Side-chain changes in a minibinder against Swi5

The site on Swi5, a mating-type switching protein of Schizosaccharomyces pombe, posed a problem of mixed chemistry. Its helical surface interleaves nonpolar side chains with acidic and basic ones, so a 78-residue minibinder had to cover a long greasy strip while accommodating the charges beside it. All structures were computed, and effects on binding were estimated from those models rather than measured.

Target sequence: MEKSQLESRVHLLEQQKEQLESSLQDALAKLKNRDAKQTVQKHIDLLHTYNEIRDIALGMIGKVAEHEKCTSVELFDRFGVNGSE

Starting binder sequence: SPSPREKAYALVERAARLDEEEAIRYFAENSDVVEEFADEKERDTERIGLEGEDRRKWEDMLQVIRNLFRELREMAAQ

Predicted structure:
């Protein structure tokens, strides 16, 4: 194989390698972006569910406060939850 | 069939129409409904890997739920 033919084949392989590396980096960026969006959505969903569980706890605490003839704030302090939120 | 969330909200809504002594017994007898919902969501926080202040708020709220049901069952047994 002539030296010029070998040099041409090496140059082509270098171009193919560069193209593959670029394609790989693009694919990795898309995967990271998708993973980030999914994580944000899960976090948002859990924050909404926290508020739902808090509402249920407040409803139960309200009935206990009526029975004990004390305030919900006093009970939140006993259970370790600030009722101001 | 209703979801754990729907069952938990229905439980609290019905208890709001009861007097406090009846509501306490009702909560004590049906605590598994709210505990199932809370347990499902605790597993969700572990699966997505909540960290820091958000994880602490979740753990605190779940502990409040468990402490409330322990006290409600004790009150109903008296």

Each variant was made from the template, meaning the best binder up to that point.

1. Binder Met61, in helix 4, lay against target Tyr50, Ile53 and Arg54. Changing Met61 to Tyr was predicted to be neutral, and the template was kept. The ring retained those partners and reached target Phe76 and Val81, but contacts lost elsewhere, including that of binder Phe69 with target Met60, may have offset the gain.

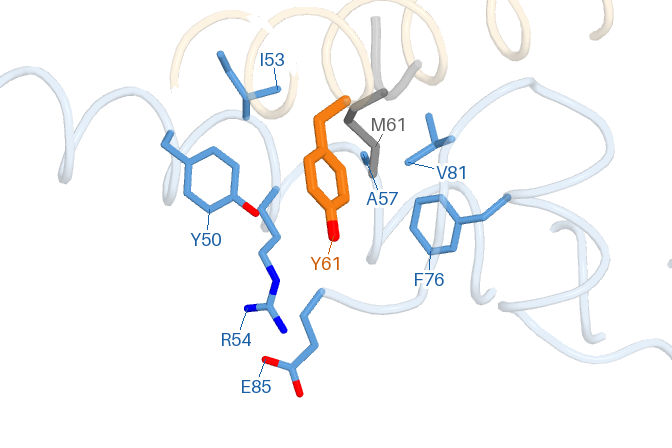
Met61 to Tyr, with the old side chain gray, the new one orange, and target residues including Tyr50, Ile53 and Arg54 blue. These views use one predicted model apiece and draw its polar contacts as dashes; the discussion ignores those that don't recur across predictions.

2. Leu68 to Trp enlarged a helix 4 residue that sat among target Met60, Ile61 and Phe79. The change was expected to reduce affinity and was dropped. No reliable binding arrangement emerged, so crowding by the bulky indole was only a possible explanation.

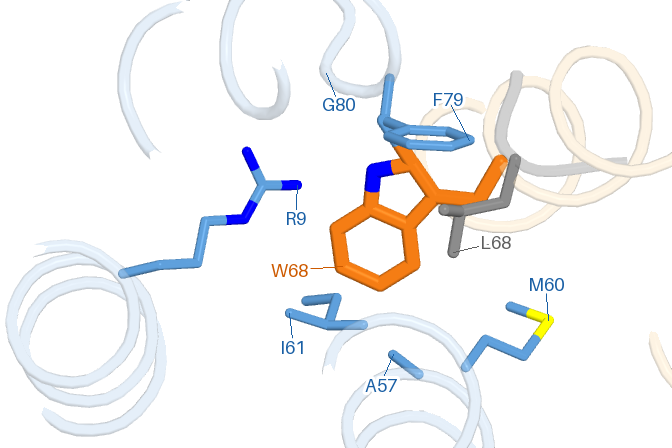
Leu68 to Trp near target Met60, Ile61 and Phe79, with the old binder superimposed on the new pose.

3. Glu20 to Asn was combined with Asn67 to Phe. In helix 2, Glu20 had touched target His67 and the similarly charged Glu66, while Asn67 in helix 4 had touched target Phe79. The pair was predicted to impair binding, and neither change was kept. The model was too uncertain to show new contacts, and the effect could not be assigned to either position.

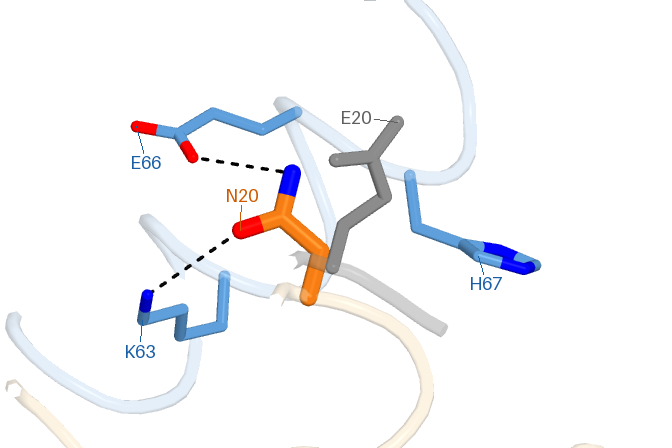
Glu20 to Asn beside target Lys63, Glu66 and His67.

4. Tyr9 to Phe removed the hydroxyl from a helix 1 ring that rested on target Glu52 and Ile56. The prediction was neutral, leaving the template unchanged. The hydroxyl seemed dispensable, although the binder's placement was unreliable and that reading was tentative.

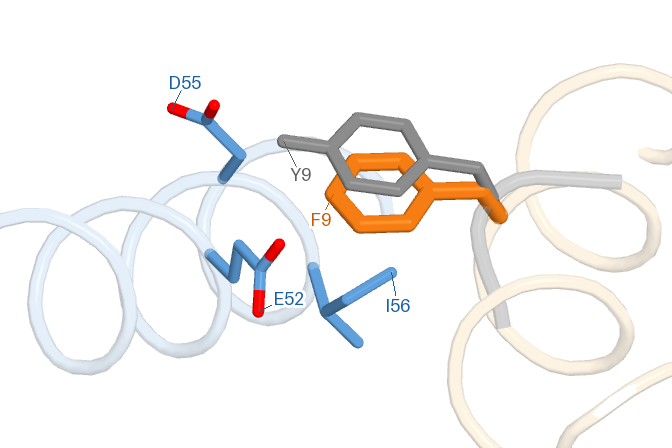
Tyr9 to Phe beside target Glu52, Asp55 and Ile56.

5. Binder Ala15, in helix 1, only grazed target Lys63. Changing Ala15 to Gln was predicted to be deleterious, so alanine stayed. The longer side chain may have lacked room, but there was no dependable structure to support this.

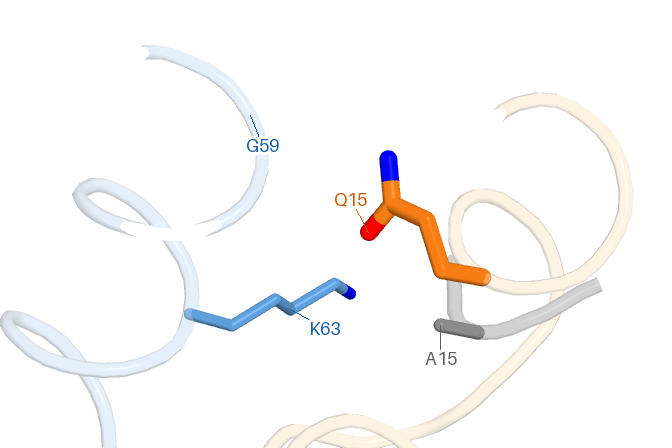
Ala15 to Gln near target Gly59 and Lys63.

6. Trp58 to Asn replaced a large helix 4 ring that had lain across target Leu46, Thr49, Tyr50 and Ile53. This was predicted to improve binding greatly, and the variant became the template. Asn58 still touched Tyr50 and Ile53 and formed a hydrogen bond to the Leu46 backbone. Binder Leu50, Asp54 and Ile65 also gained contact with target Lys42, Leu46 and Ile56, respectively. The compact amide probably let the helices settle together while supplying a polar anchor.

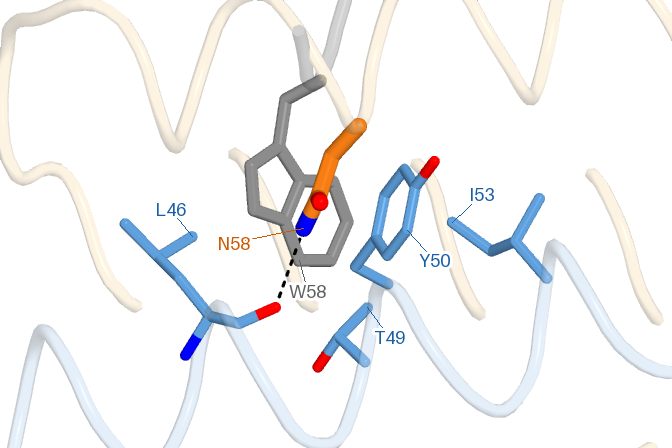
Trp58 to Asn among target Leu46, Thr49, Tyr50 and Ile53.

7. In helix 4, binder Glu71 formed a salt bridge with target Arg78, touched Phe79 and lay near the target's acidic Glu68. Glu71 to Leu was expected to leave affinity about the same and was not adopted. Leucine merely brushed target Val64, Arg78 and Phe79. Relief of charge repulsion may have balanced the loss of the salt bridge.

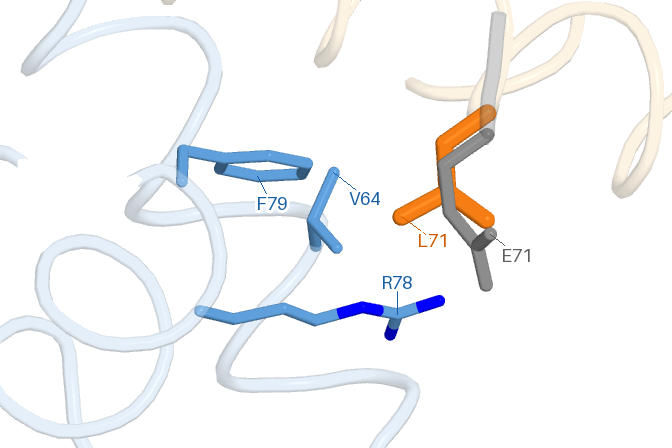
Glu71 to Leu near target Val64, Arg78 and Phe79.

8. Leu18 to Gln altered a loop residue whose backbone was hydrogen-bonded to target Lys63. With a neutral prediction, the template stood. Glutamine made the same bond, as suited an interaction that did not involve the binder's side chain.

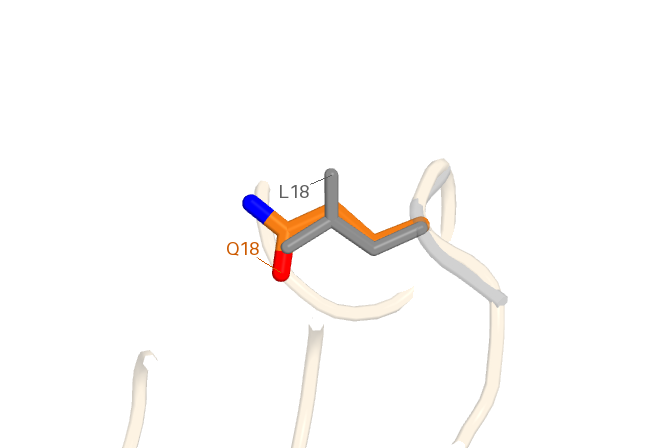
Leu18 to Gln, with no target residue near enough to be drawn.

9. Ile48 to Glu put a charge on helix 3, where isoleucine had contacted target Lys42, Asp45 and Leu46. The change was predicted to impair binding and was set aside. Glutamate kept contact with Asp45 and Leu46 but not Lys42. Placing its carboxylate close to Asp45 probably traded nonpolar packing for repulsion.

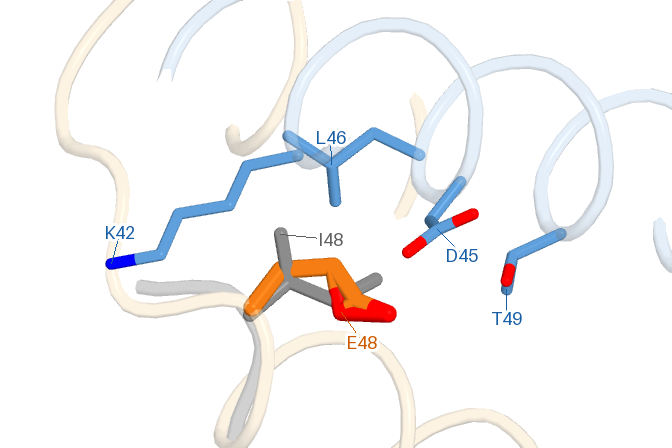
Ile48 to Glu beside target Lys42, Asp45 and Leu46.

10. Binder Lys41, also in helix 3, ran along target Thr49 and Ile53 and formed a salt bridge with Glu52. Lys41 to His was expected to reduce affinity sharply, and lysine was retained. Histidine preserved the packing but lost the bridge, while binder Ile48 lost contact with target Leu46, and binder Leu50 with target Lys42 and His43. A rigid ring replacing a flexible chain may have disturbed this whole end of the interface.

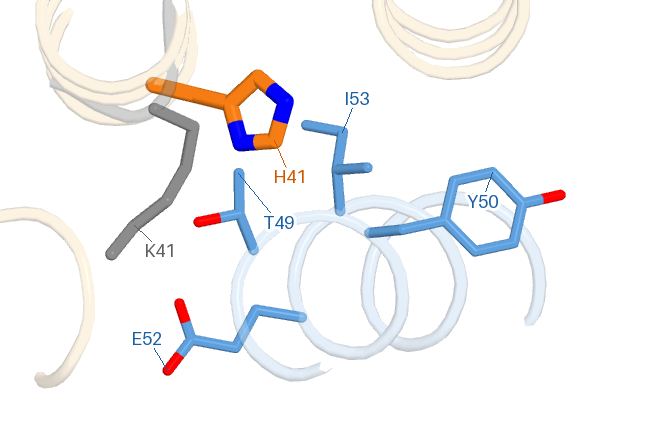
Lys41 to His near target Thr49, Glu52 and Ile53.

11. Arg5 to Thr was paired with Glu20 to Ala. Arg5, in helix 1, had formed a salt bridge with target Glu52, and Glu20 had lain against target Glu66 and His67. Together the changes were predicted to be slightly beneficial, and both entered the template. Thr5 scarcely reached Glu52, whereas Ala20 kept its neighbors without the charge conflict. Removing that repulsion may have outweighed the lost bridge, though neither change was tested alone.

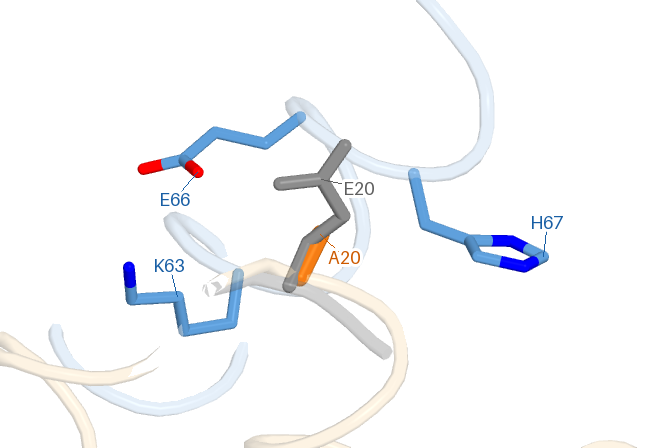
Glu20 to Ala beside target Lys63, Glu66 and His67.

12. Tyr9 to Phe was combined with Leu50 to Phe. In this template, Tyr9 touched target Glu52, Asp55 and Ile56 and hydrogen-bonded to Asp55, while the loop residue Leu50 contacted target Lys42, His43 and Leu46. The variant was predicted to be neutral and was not carried forward. Both rings kept the earlier packing partners, though the hydrogen bond disappeared. Nonpolar contact appeared sufficient at both positions, unless opposing effects had canceled.

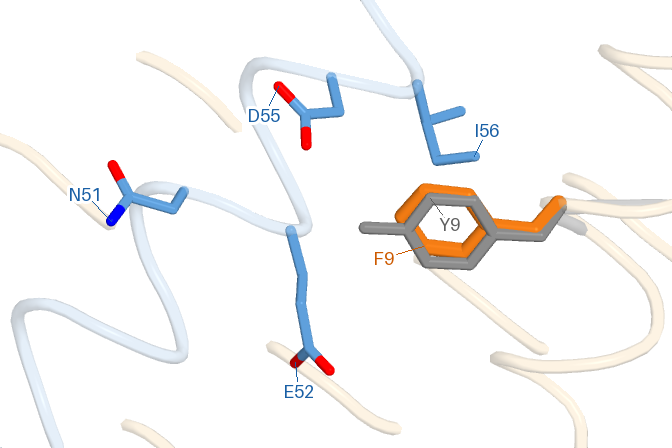
Tyr9 to Phe among target Asn51, Glu52, Asp55 and Ile56.

13. Leu68 to Val shortened the side chain facing target Met60, Ile61 and Phe79. It was expected to enhance affinity slightly and joined the template. Valine held the same partners, the backbone of binder Ala15 gained a hydrogen bond to target Lys63, and binder Val64 reached target Gly80. Taken with the tryptophan variant, this suggested a confined patch where less bulk allowed a closer fit.

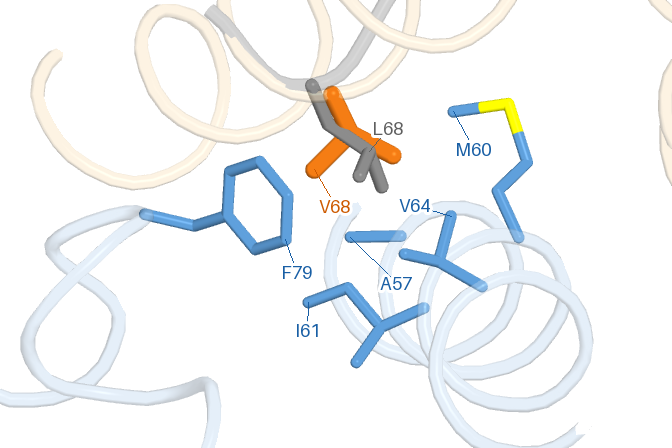
Leu68 to Val facing target Met60, Ile61 and Phe79.

14. Tyr9 to Phe was made alongside Lys41 to Met. Tyr9 had hydrogen-bonded to target Asp55, and Lys41 had touched target Thr49 and Ile53 while pairing with Glu52. Predicted binding was essentially unchanged, so the template remained. Phe9 kept its packing without the hydrogen bond, and Met41 contacted only Ile53. Because the salt bridge was lost here at no evident net cost, the histidine penalty more likely reflected shape than charge alone.

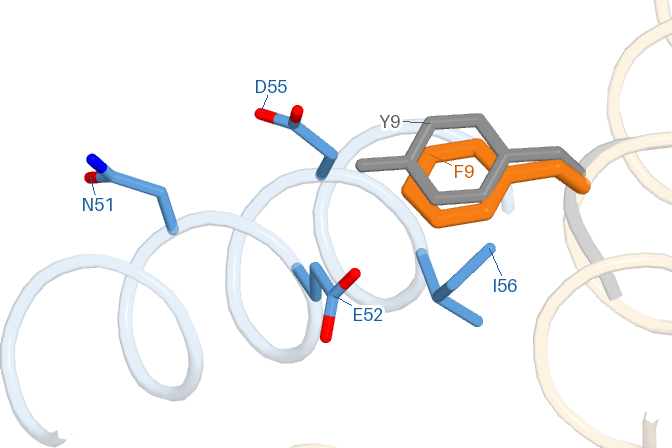
Tyr9 to Phe near target Glu52, Asp55 and Ile56.

15. Binder Phe27, in helix 2, rested on target Met60 and Lys63. Phe27 to Arg was predicted to be deleterious and was not kept. Arginine retained both neighbors and hydrogen-bonded to the backbone of target Gly59 and Met60. Those bonds probably could not repay the loss of an aromatic face on methionine and the placement of a positive charge near Lys63.

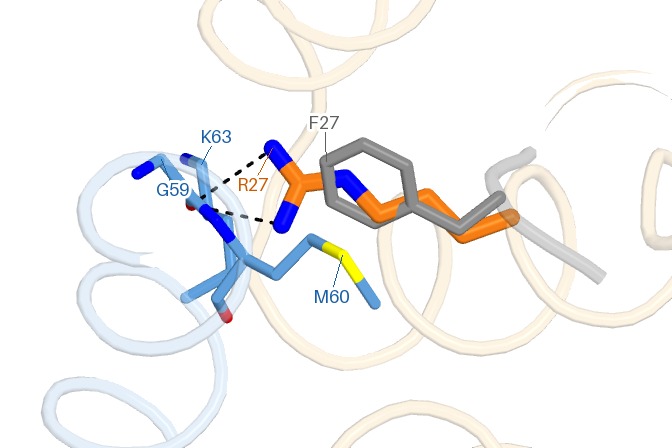
Phe27 to Arg beside target Gly59, Met60 and Lys63.

The best design overall was variant 13, carrying Arg5 to Thr, Glu20 to Ala, Trp58 to Asn and Leu68 to Val. It was predicted to bind far better than the starting binder, and its interface was modeled with confidence.

Final binder sequence: SPSPTEKAYALVERAARLDAEEAIRYFAENSDVVEEFADEKERDTERIGLEGEDRRKNEDMLQVIRNVFRELREMAAQ

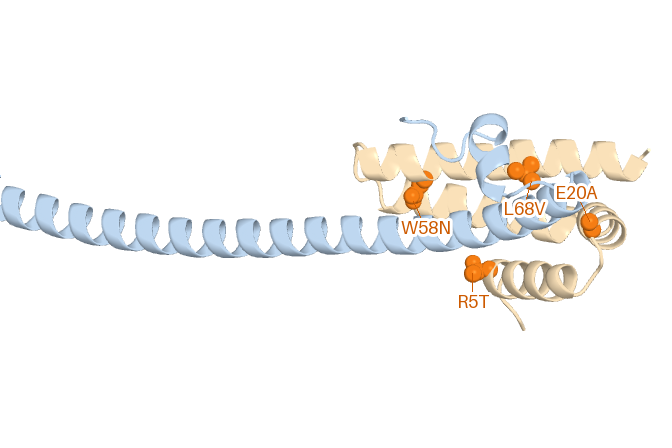
The final complex, with the target pale blue, the binder pale orange, and side chains that differ from the start shown as orange spheres.

The predictions favored a binder that covered the target's nonpolar strip without excess bulk. Helix 4 carried much of the interface, with binder Met61, Val64, Ile65, Val68 and Leu72 spanning target Tyr50, Ile53, Met60, Ile61 and Phe79. Binder Tyr9, Val12 and Phe37 covered target Ile56, and the backbone at binder positions 15, 16 and 18 held target Lys63.

The strongest predicted gain came from a small amide at binder position 58, able to hydrogen-bond to the target backbone. The models also favored a compact aliphatic residue at binder position 68, alanine at 15, an aromatic ring at 27, a nonpolar residue at 48 and a long, flexible chain at 41. Alanine at 20 with threonine at 5 was mildly preferred, while positions 9, 18, 50, 61 and 71 tolerated the replacements tried. The predictions argued against tryptophan at 58 or 68, glutamine at 15, histidine at 41, an acid facing target Asp45 and arginine beside target Lys63.